User: A phenylalanine on one strand of the IrrE N-terminal-like domain-containing protein marks the site for this minibinder.

Target: MNCVKCIKFEADKIIKKYVNELGYLDPMLIVKNLKRVHFSIEPLSDSVNGFYNYISPNKQMIIINSNLSEEEFNFTLFHELGHYFLGHKDKLLLNSSFTMNLKEEYQADLFATYMYMNYKDINQSKDICIYPKRISELKEKF

Starting binder: MPPDLALVAYRKSPDTFHVFAFNFDTTRLVDQGVVSRERLEEMADRFLAAGNDFVLSRRRLFQ

Co-folded model of the target and the binder:
């Protein structure tokens, strides 16, 4: 189980790596550097922002809905990257065993929240972001 | 083992799933429509029998 401190530690390693190499933090550059992840931007249902799937080490995917606002896009991409960096490898379940892993979603939200806060700070953006109440509460964990 | 495909599904409602075919070589996702659980199971069986992959995705709503 990944605790808040563990998620922060993993995120800080990624932030340091990309800031040292690039001078800024960009989730698009992060995802494009993941050689084993197949990334695509596709039209999805209005109720689906994106998803991450792990099938095998070389068959991983991150798909982001093309219809998102810029802020929703970046936050969603950090959320899916959270699944990747935190090692969330869902098992394939065919029949009545289909369930969402709420713990992993919470951890991905924590990862995305922390990454997004740093993304804003590093890029010196003054944009006011409107977060769902759940995400605003998650900011307080850091 | 060409083509390298996965059938990707996510739950749209209690009884329906939105289904896509993903091509790992081209990184293209092709919409297969919204189907019932029973239809999804039939599609997944065919994909797996052909040596391809099947995955149920998380549904994530972000507002």
């Amino acid at each position: 189980m990944n605790c808040v401190k563990c998620i922060k530690f993993e995120a800080d390693k990624i932030i340091k790596k990309y800031v040292n190499e690039l001078g800024y933090l960009d989730p698009m550059l992060i995802v494009k550097n993941l050689k084993r992840v197949h990334f695509s931007i596709e039209p999805l249902s209005d109720s689906v922002n994106g998803f991450y799937n792990y099938i095998s080490p070389n068959k991983q995917m991150i798909i982001i809905n093309s219809n998102l606002s810029e802020e929703e896009f970046n936050f969603t991409l950090f959320h899916e990257l959270g699944h990747y960096f935190l090692g969330h490898k869902d098992k394939l379940l065919l029949n009545s065993s289909f369930t969402m892993n709420l713990k992993e979603e919470y951890q991905a939200d924590l990862f995305a929240t922390y990454m997004y806060m740093n993304y804003k700070d590093i890029n010196q953006s003054k944009d006011i972001c409107i977060y769902p109440k759940r995400i605003s509460e998650l900011k307080e964990k850091f | 083992m060409p083509p390298d495909l996965a059938l990707v599904a996510y739950r749209k409602s209690p009884d329906t799933f939105h289904v896509f075919a993903f091509n790992f070589d081209t990184t293209r996702l092709v919409d297969q429509g919204v189907v019932s659980r029973e239809r999804l199971e039939e599609m997944a069986d065919r994909f797996l029998a052909a040596g391809n992959d099947f995955v149920l995705s998380r549904r994530r709503l972000f507002q």

How should I read each step?

Expert: Each is compared with the best design so far. All structures and binding changes are computed predictions, not observations.

User: Binder Asp53 touches target Ile55 and pairs with Lys59, while binder Phe54 rests on target Leu94. Can D53V+F54M be regarded as beneficial?

Expert: No, it is predicted to be highly detrimental. No reliable bound arrangement emerges, and neither substitution can be blamed alone.

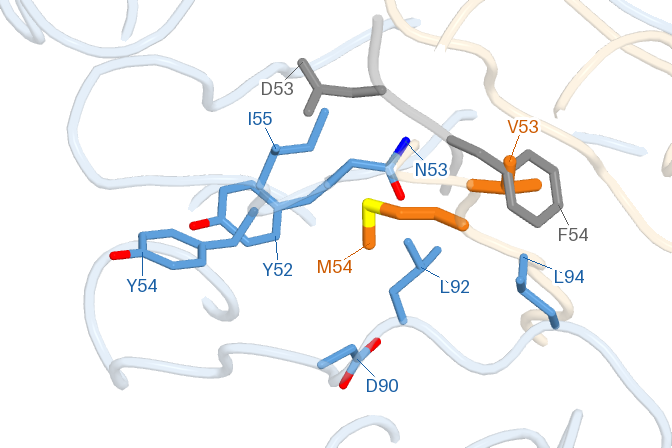
D53V+F54M, overlaid on the earlier pose near target Ile55 and Leu94, with old side chains gray, new ones orange and target residues blue. In every panel, a dashed line is a polar contact in that particular model; some don't hold up in repeat predictions, and the text doesn't count them.

User: Binder Ala6 grazes target Ile55, and binder Phe20 meets target Leu44. A6Q+F20I: good idea or bad?

Expert: Bad idea; predicted binding drops sharply, with no dependable placement of the binder. Either strand substitution might disturb its fold or fit.

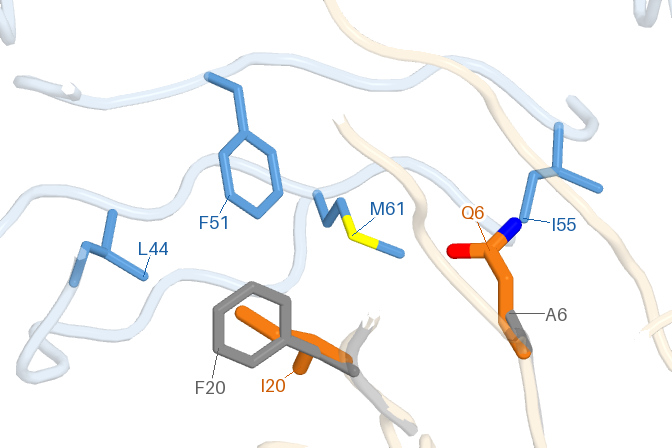
A6Q+F20I, overlaid on the earlier pose near target Leu44, Phe51 and Ile55.

User: Binder Tyr10 has no stable partner, and Gln63 brushes target Asn49. True or false: Y10L+Q63F strengthens binding.

Expert: False; modelled binding is essentially unchanged. Leu10 reaches target Val48 and Phe51, and Phe63 a patch around target Phe75. Binder Arg58 loses its salt bridge to target Asp90, perhaps offsetting those gains.

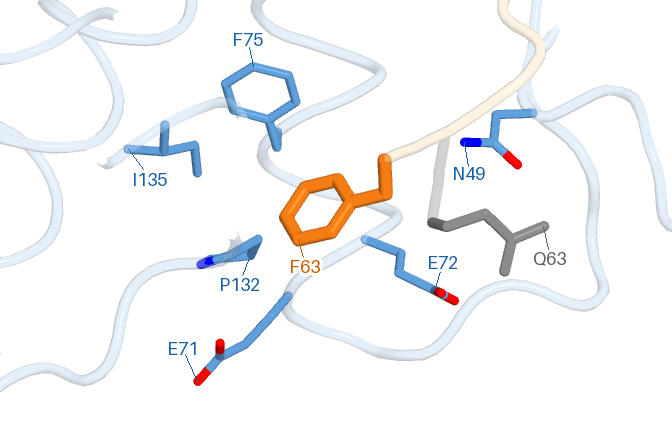
Q63F beside target Glu72, Phe75 and Ile135.

User: Binder Arg58, in a loop, pairs with target Asp90 and Glu104. Is R58N beneficial?

Expert: Yes, predicted binding improves, and R58N is carried forward. Asn58 lies against target Asp90 and Leu92 and forms a backbone hydrogen bond with Asn101. That close fit may matter more than the salt bridges.

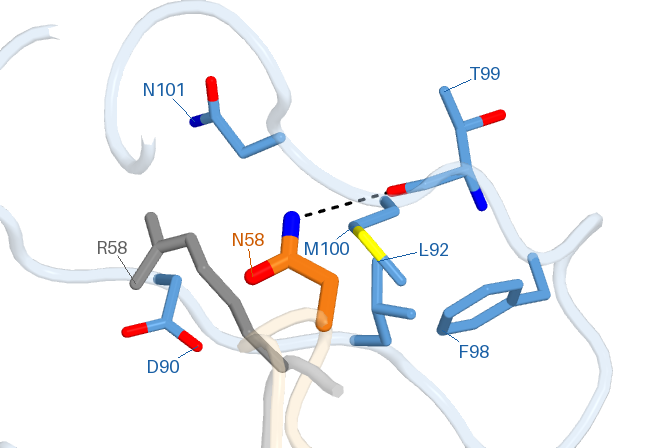
R58N near target Asp90, Leu92 and Asn101, with the old binder overlaid on the new pose.

User: Binder Tyr10 now touches target Phe51 and hydrogen-bonds to Asn53; binder Asp53 still pairs with target Lys59. Is Y10I+D53Y a good idea or a bad one?

Expert: Neither, really. Computed binding holds steady. Ile10 has no lasting contact, while Tyr53 leans on target Ile55 and Lys59. New packing elsewhere may compensate for the lost polar bonds.

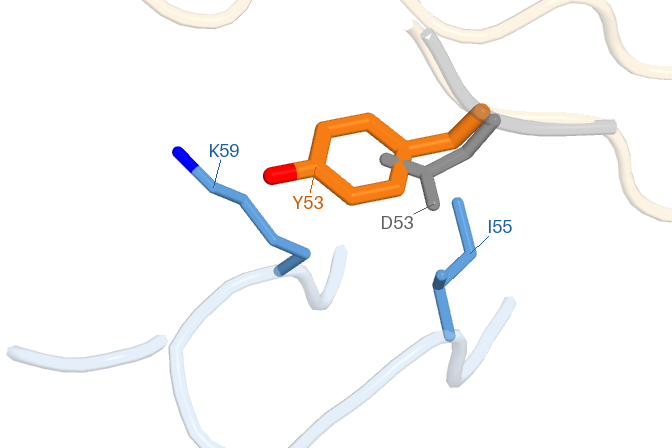
D53Y beside target Ile55 and Lys59.

User: Binder Arg28 skims target Glu42, and binder Asn58 bonds to target Asn101. True or false: R28Y+N58I strengthens binding.

Expert: False; predicted binding gets much weaker. The binder shifts, Tyr28 finds no steady partner, and Ile58 meets target Thr99 and Met100. Losing the backbone bond may contribute, though the substitutions are not separated.

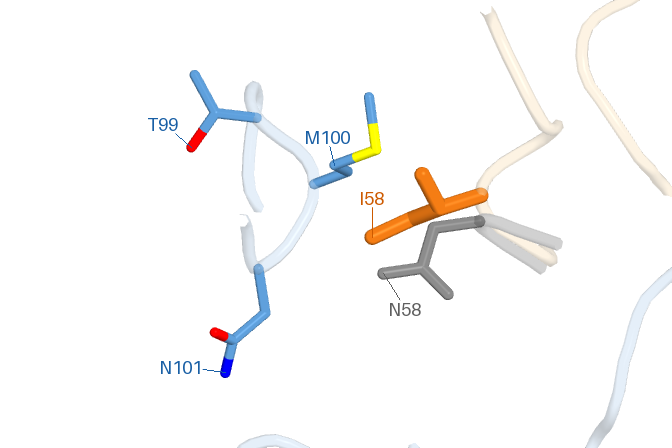
N58I near target Thr99 and Met100, with the old binder overlaid on the new pose.

User: The binder's terminal Gln63 touches target Asn49 and bonds to the Ser47 backbone. Does Q63R help?

Expert: No, it is predicted to be inconsequential. Arg63 keeps both contacts, adding a hydrogen bond to target Asn49 and a salt bridge to Glu72. At a chain end, mobility and water may blunt such gains.

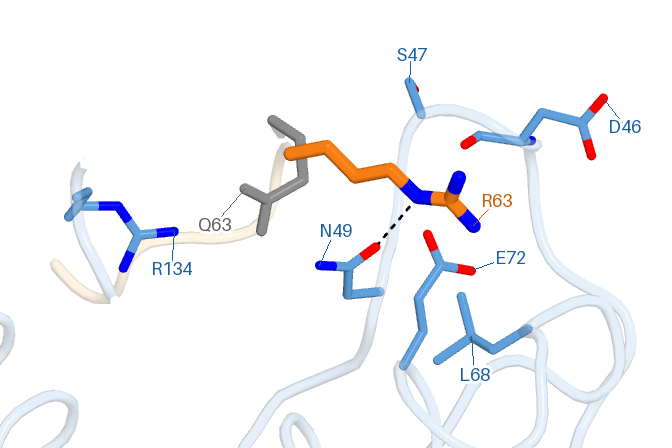
Q63R beside target Ser47, Asn49 and Glu72.

User: Binder Thr27 lies along target His38 and Ser40, and binder Phe62 covers target Ser47 and Val48. T27N+F62V: good idea or bad?

Expert: Good idea, predicted affinity rises, and both are kept. Asn27 adds a hydrogen bond to target His38, which plausibly suits its amide. Val62 retains target Ser47, and binder Leu61 gains a backbone bond to target Asn49. Either substitution could be responsible.

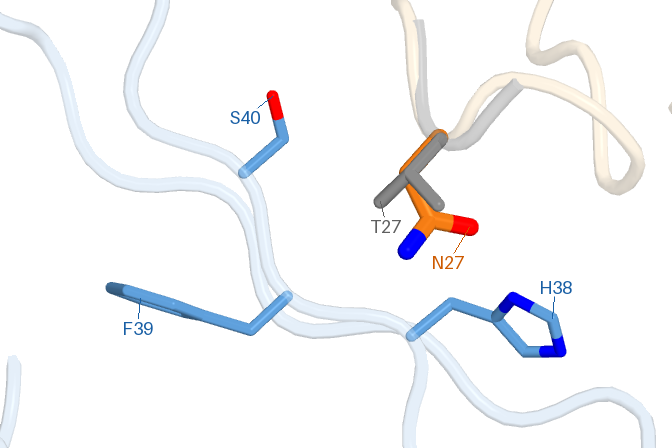
T27N beside target His38, Phe39 and Ser40.

User: Binder Asp53 retains target Ile55 and its salt bridge with Lys59. True or false: D53W strengthens binding.

Expert: False; modelled binding weakens. Trp53 touches both residues but cannot pair charges. Since tyrosine is tolerated alongside Y10I, tryptophan's bulk may matter as well as the missing charge.

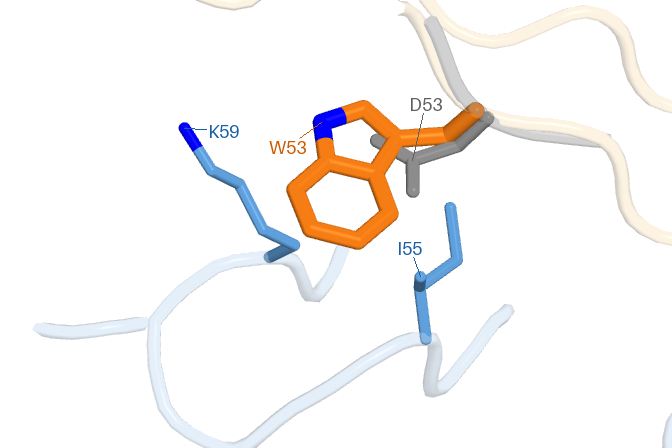
D53W beside target Ile55 and Lys59.

User: Binder Phe24 nestles among target His38, Ile55, Lys59 and Met61. Binder Arg59 contacts target His83, His88, Asp90 and Glu104. Is F24D+R59A beneficial?

Expert: No, it is predicted to be detrimental. The binder shifts, Asp24 keeps only target Lys59, and Ala59 moves to target Val48 and Phe51. Lost aromatic packing, lost charge pairing or both could explain it.

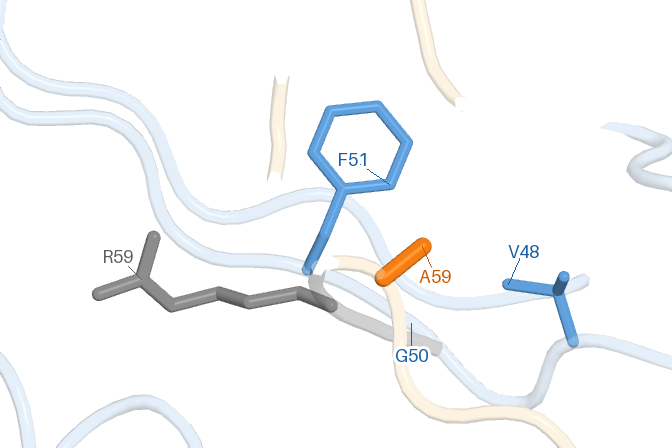
R59A near target Val48 and Phe51, with the old binder overlaid on the new pose.

User: Binder Arg11, on the first strand, rests against target Phe98. R11N: good idea or bad?

Expert: Neither; expected binding holds steady. Asn11 still reaches that ring, suggesting the contact needs neither length nor charge.

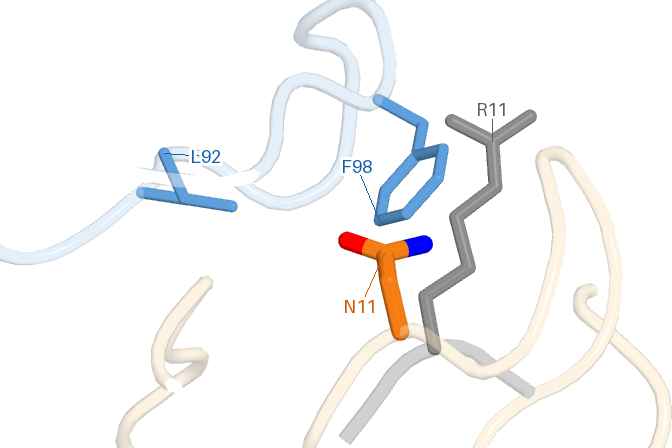
R11N beside target Leu92 and Phe98.

User: Binder Asn58 sits against target Leu92, Phe98 and Asn101. True or false: the reversal N58R strengthens binding.

Expert: False; predicted binding gets weaker. Arg58 regains its salt bridge with target Glu104 but loses the backbone bond to Asn101, again suggesting that loop fit outweighs charge here.

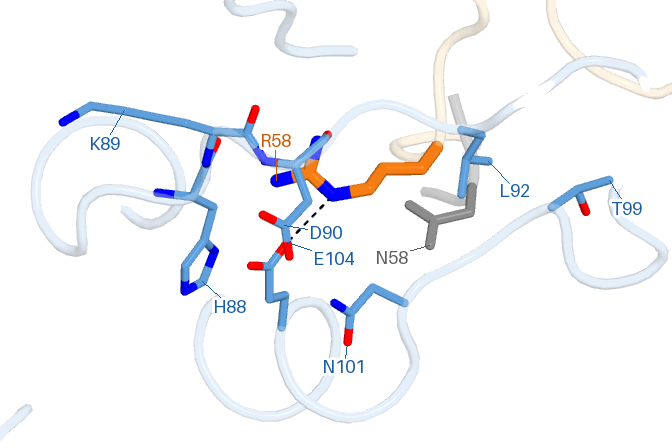
N58R beside target Asp90, Asn101 and Glu104.

User: Binder Leu61 covers target Val48 and Phe51, with backbone bonds to Asn49 and Gly50. Can L61G be considered beneficial?

Expert: No, it is computed to be detrimental. Gly61 hardly reaches the target. Glycine removes a hydrophobic side chain and probably loosens the loop.

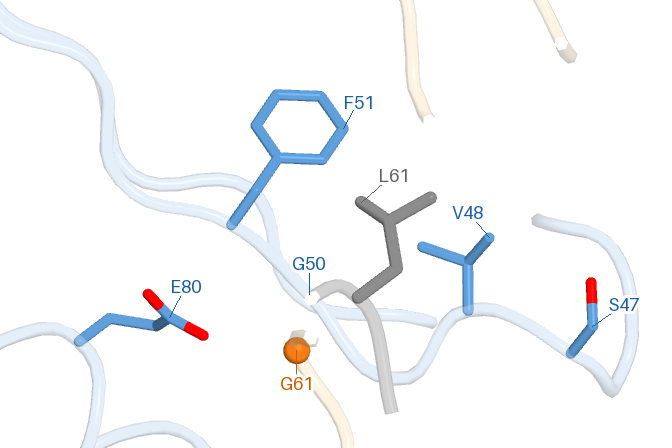
L61G beside target Val48, Gly50 and Phe51.

User: Binder His18 grazes target Ser45, Ser47 and Val48, and binder Val62 touches that same Ser47. H18R+V62Y: good idea or bad?

Expert: Good idea, modelled affinity rises, and both are carried forward. Arg18 remains peripheral, while Tyr62 settles on target Val48. Binder Phe24 and Ser57 gain hydrogen bonds to target His38 and Asn53, respectively. The benefit may be indirect, and neither substitution earns sole credit.

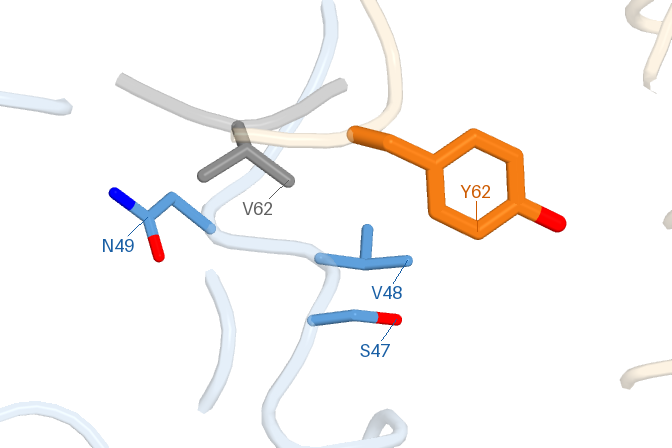
V62Y beside target Ser47, Val48 and Asn49.

User: Binder Arg59 now engages target His83, Glu104 and Glu105, with binder Tyr62 on target Val48. True or false: R59G+Y62R strengthens binding.

Expert: False; predicted binding falls. Arg62 makes polar contacts, including a salt bridge with target Glu72, but Gly59 leaves the acidic patch, which is plausibly the greater cost.

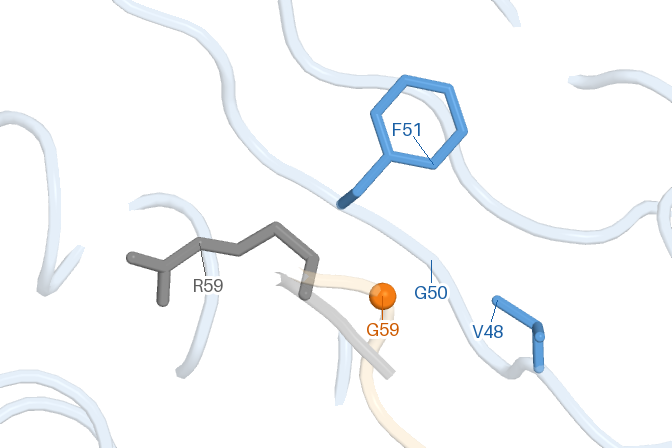
R59G near target Val48 and Phe51, with the old binder overlaid on the new pose.

User: Binder Asn58 and Gln63 make backbone bonds to target Asn101 and Ser47, respectively. Is N58R+Q63R beneficial?

Expert: No, predicted binding is far weaker. The binder shifts and both bonds disappear, although Arg58 pairs with target Glu104. The single substitutions point toward Arg58, but the combination may add to the damage.

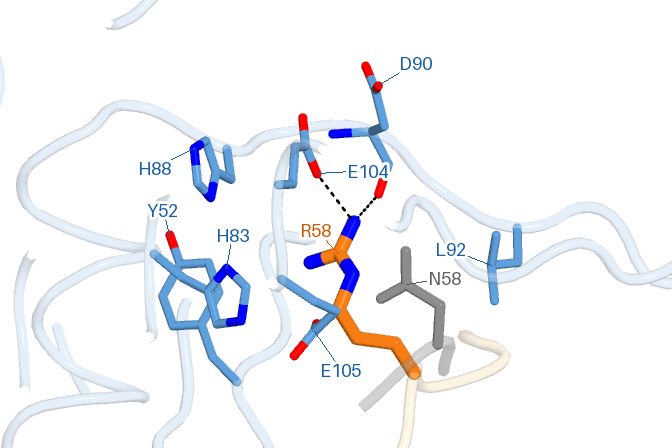
N58R near target Asp90 and Glu104, with the old binder overlaid on the new pose.

User: Binder Phe24 occupies the patch around target Ile55 and Met61, and binder Asn27 bonds to target His38 and Ser40. F24E+N27Q: good idea or bad?

Expert: Bad idea; computed binding drops steeply, leaving no trustworthy arrangement. As with F24D, an acid probably suits this largely hydrophobic patch poorly, though neither step isolates it.

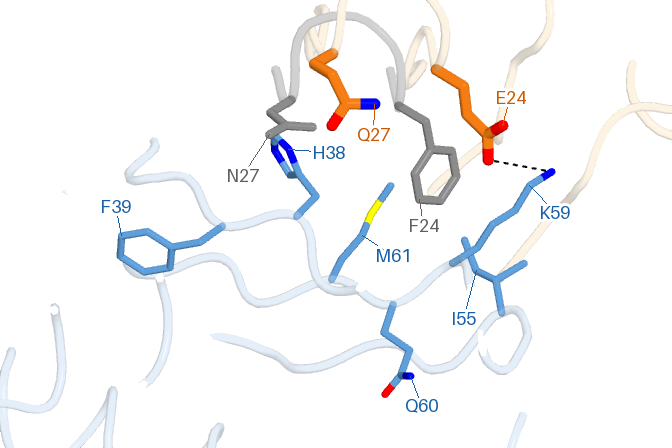
F24E+N27Q beside target His38, Ile55, Lys59 and Met61.

User: Which design comes out best?

Expert: The one carrying H18R+T27N+R58N+F62Y, predicted to bind far better than the start: MPPDLALVAYRKSPDTFRVFAFNFDTNRLVDQGVVSRERLEEMADRFLAAGNDFVLSNRRLYQ

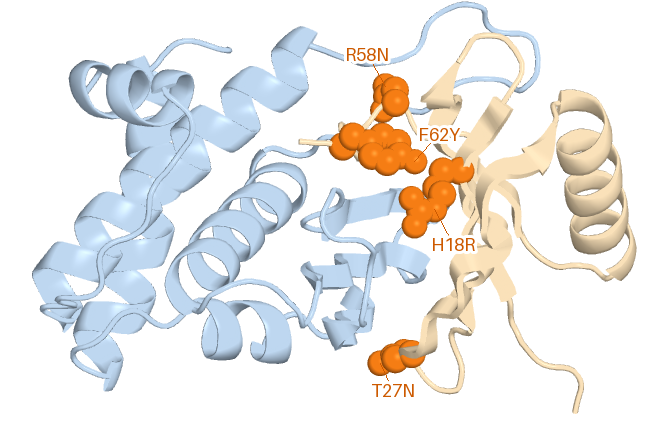
The final complex, with the target pale blue, the binder pale orange and side chains that differ from the start as orange spheres.

User: What does this target want from a binder?

Expert: The predictions favor hydrophobic cover for the target's strands: binder Phe22 and Phe24 around target Met61, and binder Leu29 and Leu61 on target Phe51. Of these, only Leu61 is tested alone. In the binder's closing loop, they favor a compact Asn58 whose backbone meets target Asn101 and, judging from paired substitutions, a positive Arg59 facing target Glu104 and Glu105. Binder Asn27 and Asp53 supply polar partners for target His38 and Lys59.

They disfavor arginine at binder position 58, tryptophan at 53, glycine at 61 and probably acids at 24. Extra contacts from the terminal residue bring no predicted gain.